A helical phenylalanine, surrounded by framework and loop residues of the binder, lay at the heart of the site on the target, a bacterial nucleotidyltransferase family protein. The binder was a 120-residue nanobody.

Target sequence: MKLTREYVLEQLEQHAEELRAFGVTRIGLFGSVARGEASEDSDLDFVIELKEYTSDAFFDTAFFLEDLFGCKVDIGTIRSIRPELKDQILSEAVYAETI

Starting nanobody: QVQLVETGGGLVQAGGSLRLSCAASGNISGIGDMGWFRQAPGKQRELVAAIDLDLTATYADSVKGRFTISRDNTKGSVYLQMNSLKPEDTAVYYCAASYRTSSWKLYIYWGRGTQVTVSS

All structures and outcomes were computed rather than measured. Numbering is sequential along each chain and follows no antibody scheme. The phenylalanine, target F59, shared its helix with F58 and F63, while the binder's CDR3 reached across to the strands bearing target D45, D74 and I75. Every step mutated the incumbent, the best binder so far.

## Step 1: S98D+T101I

With S98D+T101I, predicted affinity fell sharply. In CDR3, S98 had rested against target F58, and T101 had hydrogen-bonded to target D74. The variant could not be placed reliably. A charge beside an aromatic ring or the loss of the threonine hydroxyl could have been responsible.

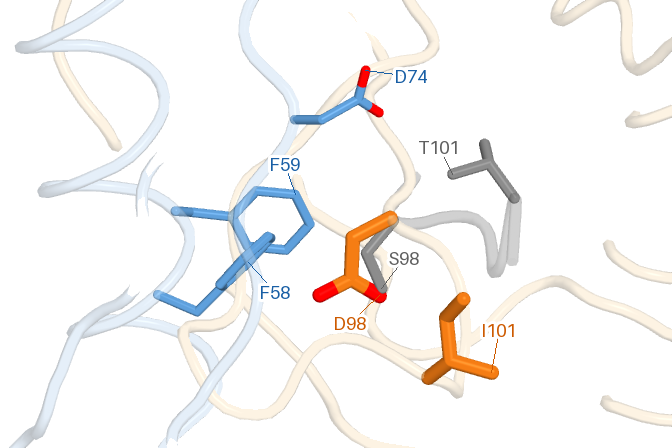
S98D+T101I overlaid on the earlier pose, with old side chains gray, new ones orange, and target F58, F59 and D74 blue. These views use one predicted model apiece and draw its polar contacts as dashes; some don't hold up in repeat predictions, and the text doesn't count them.

## Step 2: K105N

For K105N, binding was expected to drop steeply. Binder K105 had formed a salt bridge with target D45 and lain against F30, D74 and I75. No dependable pose emerged, but asparagine may have been too short to reach D45.

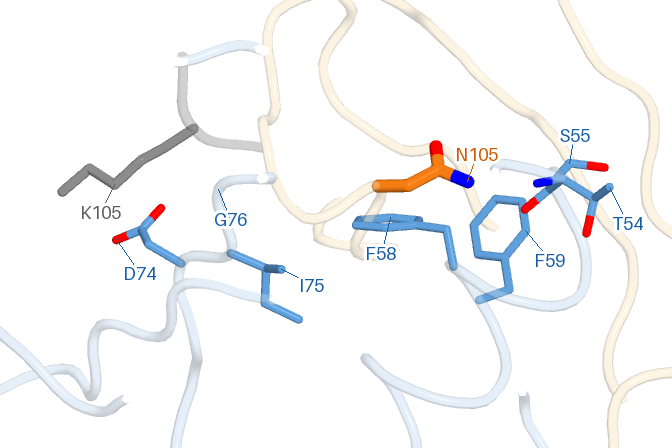
K105N overlaid on the earlier pose, with target F58, D74, I75 and G76.

## Step 3: A50H

The A50H variant was predicted to be a much weaker binder than the incumbent. The methyl group of A50, in CDR2, had fitted against target S55 and F59. The new arrangement was uncertain, and an imidazole ring probably needed more room than was available.

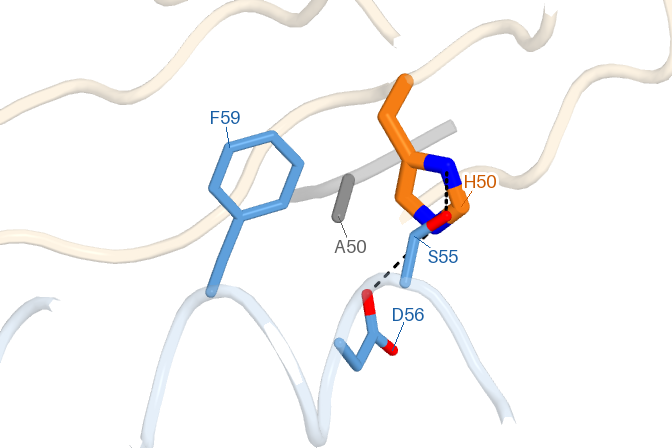
A50H beside target S55, D56 and F59.

## Step 4: D33E+G35A

Put simply, D33E+G35A made the modelled binder hold the target less tightly. In CDR1, E33 kept the aspartate's contacts with target S55 and F59 and added hydrogen bonds to Y53 and S55. A35 pressed on target F59, which glycine had only grazed. These added contacts did not explain the decline.

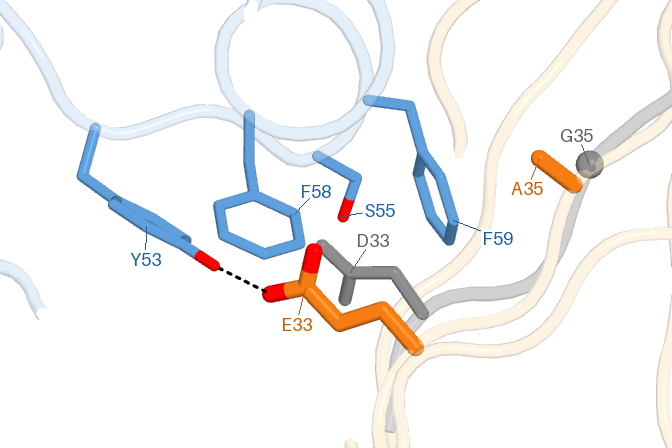
D33E+G35A beside target Y53, S55, F58 and F59.

## Step 5: D33Y+G35D

The affinity of D33Y+G35D was estimated to be far below the incumbent's. A bulky ring replaced the aspartate beside target S55 and F59, and a carboxylate replaced the glycine next to F59. Crowding or charge burial was plausible, though there was no reliable structure to distinguish them.

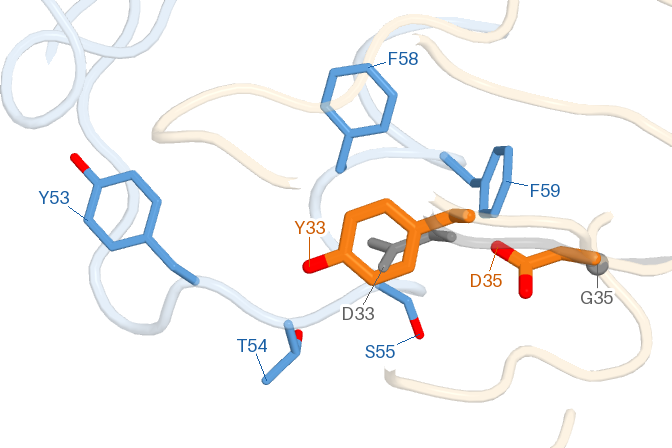
D33Y+G35D overlaid on the earlier pose, with target Y53, S55 and F59.

## Step 6: S98N+T101S

S98N+T101S greatly weakened predicted binding. The fate of the original contacts with target F58 and D74 was unresolved. Serine retained a hydroxyl that could bond to D74, casting suspicion on the larger residue at binder position 98, but neither mutation was tested alone.

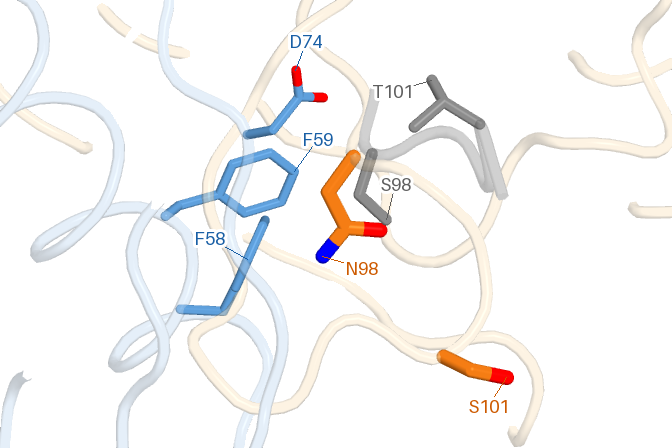
S98N+T101S overlaid on the earlier pose, with target F58, F59 and D74.

## Step 7: S103H+W104V

When the binder received S103H+W104V, its computed affinity fell sharply. S103 had touched target R82. W104 had nestled among target F30, V47, G76, S80, I81 and I89, with a backbone hydrogen bond to S80. The variant found no convincing placement, and valine seemed too small to fill this largely hydrophobic pocket.

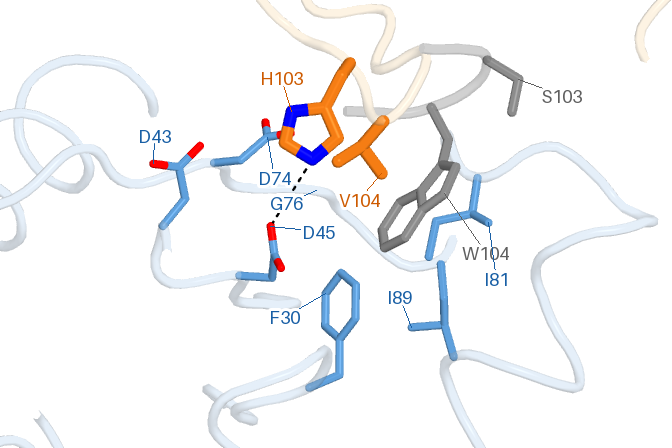
S103H+W104V with target F30, G76, I81 and I89.

## Step 8: A97R+W104L

For A97R+W104L, a large loss of binding was expected. In CDR3, A97 had only skimmed target F59, while W104 had occupied the pocket. Arginine may have crowded the interface, or leucine may have covered too little of the indole's footprint. The pose was too uncertain to tell.

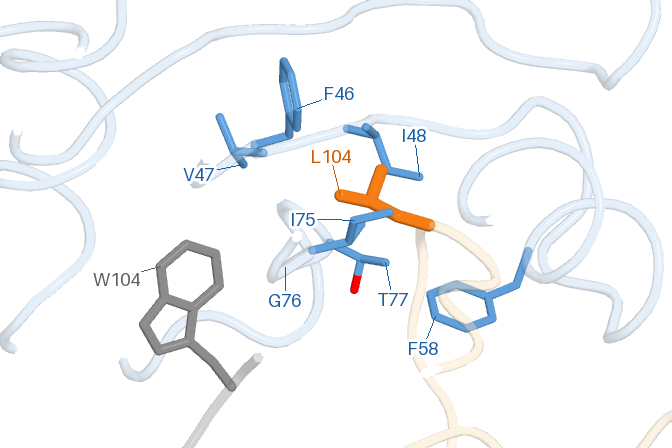
W104L overlaid on the earlier pose, with target V47, I75 and G76.

## Step 9: S103K

The S103K variant was modelled as a far weaker binder than the incumbent. Serine had sat against target R82, so lysine may have introduced charge repulsion or excess bulk. No trustworthy complex was available to check either idea.

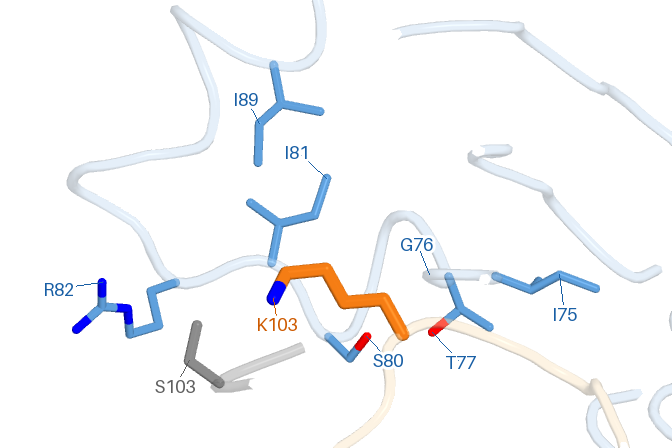
S103K overlaid on the earlier pose, with target S80, I81 and R82.

## Step 10: L106A

L106A made the binder's predicted grip much looser. In CDR3, L106 had leaned on target F58 and formed a backbone-to-backbone hydrogen bond with I75. Alanine could in principle keep that bond, yet the variant had no well-defined position, suggesting that the leucine side chain helped anchor the loop.

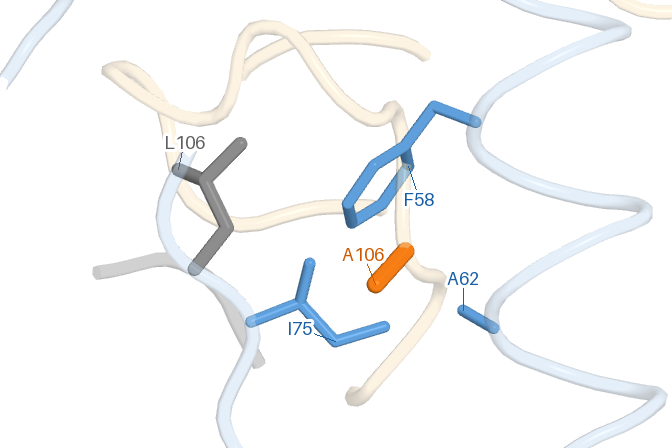
L106A overlaid on the earlier pose, with target F58, A62 and I75.

## Step 11: G35I

The affinity of G35I was estimated to be much lower than the incumbent's. Isoleucine reached target F59 and F63, binder R45 gained a salt bridge to target D67, and binder I108 met F63. However, binder F37, L47 and A50 lost contact with target F59, D60 and S55, respectively. Bulk in place of glycine apparently disturbed the surrounding fit.

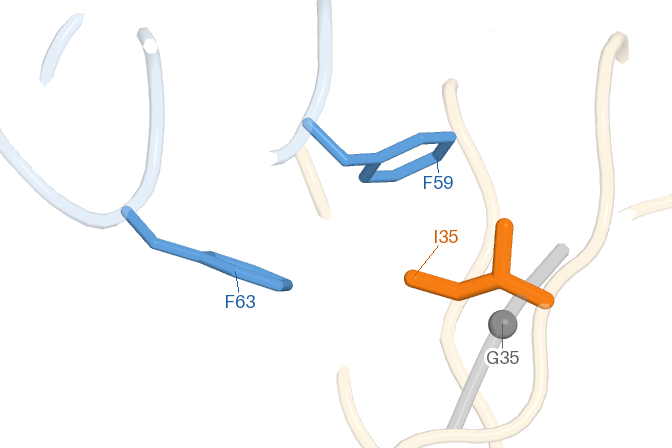
G35I beside target F59 and F63.

## Step 12: K105L

K105L markedly weakened computed binding. Leucine was hydrophobic, like the lysine stem that had lain against target F30 and I75, but offered no polar partner for D45. That deficit was a plausible cause, although the new contacts could not be established.

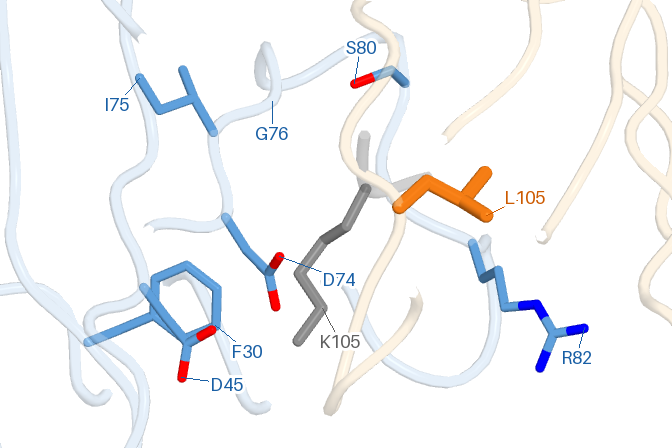
K105L with target F30, D45, D74 and I75.

## Step 13: G35N+Y107K

With G35N+Y107K, predicted affinity dropped steeply. N35 hydrogen-bonded to target S55 and contacted F59. In CDR3, K107 exchanged the tyrosine's contact with target K72 for salt bridges to D43 and D74. Meanwhile, binder D33 and A50 parted from target S55, and binder L47 from target D60. The resemblance to G35I suggested that position 35 was the liability, without isolating it.

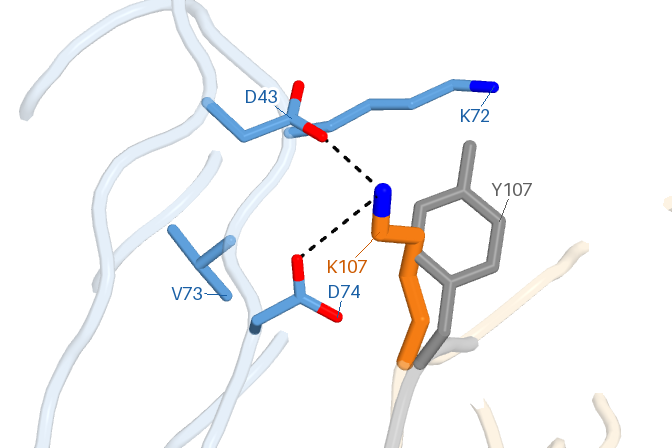
Y107K beside target D43, K72, V73 and D74.

## Step 14: S103G+Y107L

For S103G+Y107L, binding was expected to fall. Contacts with target R82 and K72 gave way to glancing ones, with G103 near target S80, R82 and L85, and L107 near D74. Binder T101 also lost its hydrogen bond to D74. New bonds from binder D33 and S102 to target Y53 and R82, respectively, apparently did not compensate. The starting design remained the incumbent.

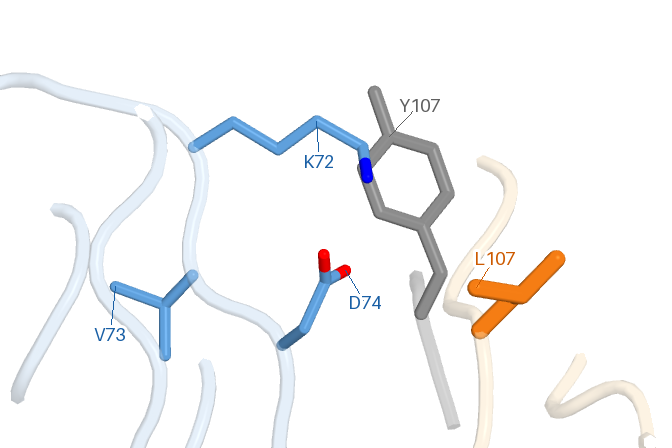
Y107L beside target K72, V73 and D74.

## Step 15: T58R+K105Q

The T58R+K105Q variant was predicted to be a stronger binder than the incumbent, and both mutations were carried forward. In CDR2, T58 had simply touched target D56, whereas R58 formed a salt bridge with it and also reached T54. Q105 replaced the salt bridge to target D45 with a hydrogen bond and stayed against D74, though not F30 or I75. Binder D33 gained a hydrogen bond to target Y53.

Unlike asparagine or leucine, glutamine combined reach with a polar tip, which may explain why it was accommodated. Neither mutation could be credited separately.

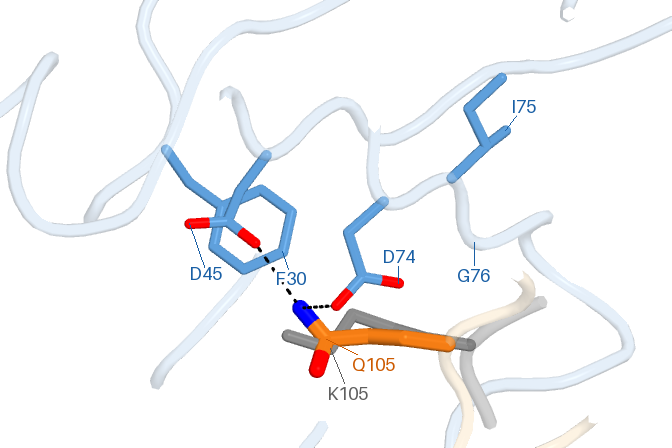
K105Q with target F30, D45, D74 and I75.

## Step 16: L106A

Applied to the new incumbent, L106A made the modelled binder stick far less tightly. L106 had still engaged target F58 and the I75 backbone, and shortening it again left the pose undetermined. The apparent need for this side chain thus held in both backgrounds.

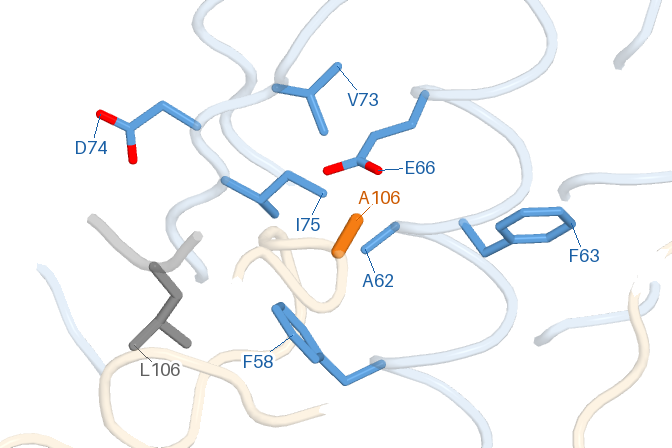
L106A overlaid on the earlier pose, with target F58, A62, V73 and I75.

## Step 17: Y107R

The affinity of Y107R was estimated to be higher than the incumbent's, and the mutation was kept. In the incumbent, Y107 had hydrogen-bonded to target D43 and rested on V73 and D74. R107 formed salt bridges with D43 and D74, which appeared to outweigh its proximity to the positively charged target K72. Binder Q105 gained a hydrogen bond to the D74 backbone and I108 met target F63, while A50 lost contact with target D56.

Lysine had made the same salt bridges in step 13, supporting the inference that G35N drove that loss.

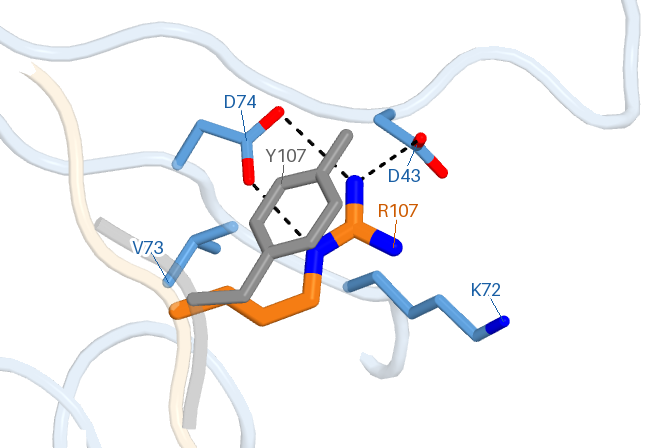
Y107R beside target D43, K72, V73 and D74.

## The resulting design

The best design carried T58R+K105Q+Y107R and was predicted to bind far better than the starting nanobody.

Final sequence: QVQLVETGGGLVQAGGSLRLSCAASGNISGIGDMGWFRQAPGKQRELVAAIDLDLTARYADSVKGRFTISRDNTKGSVYLQMNSLKPEDTAVYYCAASYRTSSWQLRIYWGRGTQVTVSS

Its interface was modelled with confidence. Binder R58 still lay against target T54 and D56, although the salt bridge of step 15 was no longer evident. Binder Q105 bonded to target D45 and the D74 backbone and contacted F30 and I75.

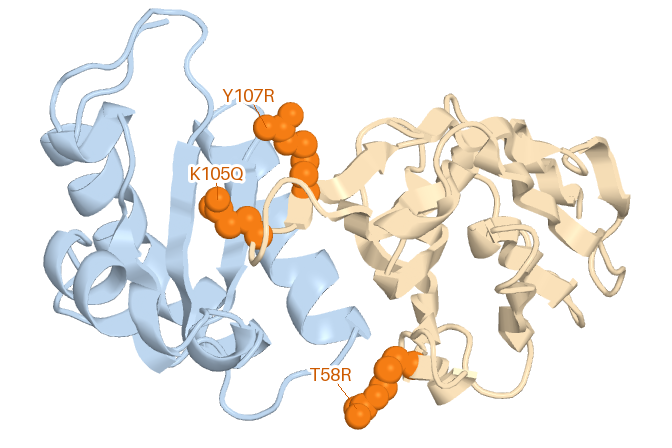
The final complex, with the target pale blue, the binder pale orange and the side chains of T58R+K105Q+Y107R as orange spheres.

## What the target favored

The predictions favored a close hydrophobic fit bordered by complementary polar groups. Binder F37, L47, A50, A96, I108 and W110 covered the helical face around target F59 and F63. L106 rested on target F58, and W104 filled the pocket by target F30, V47, I81 and I89. Toward the target's acidic residues, they favored arginine at binder position 107 for D43 and D74, and a long, polar side chain at 105 for D45. Arginine at 58 suited target D56, though it was tested only alongside K105Q.

The predictions disfavored enlarging binder G35 or A50, shortening L106, placing lysine at 103, and using asparagine or leucine at 105. They also supported retaining D33, S98, T101 and W104, on the evidence of paired mutations only. Additional contacts brought no predicted gain when they came with extra bulk against target F59.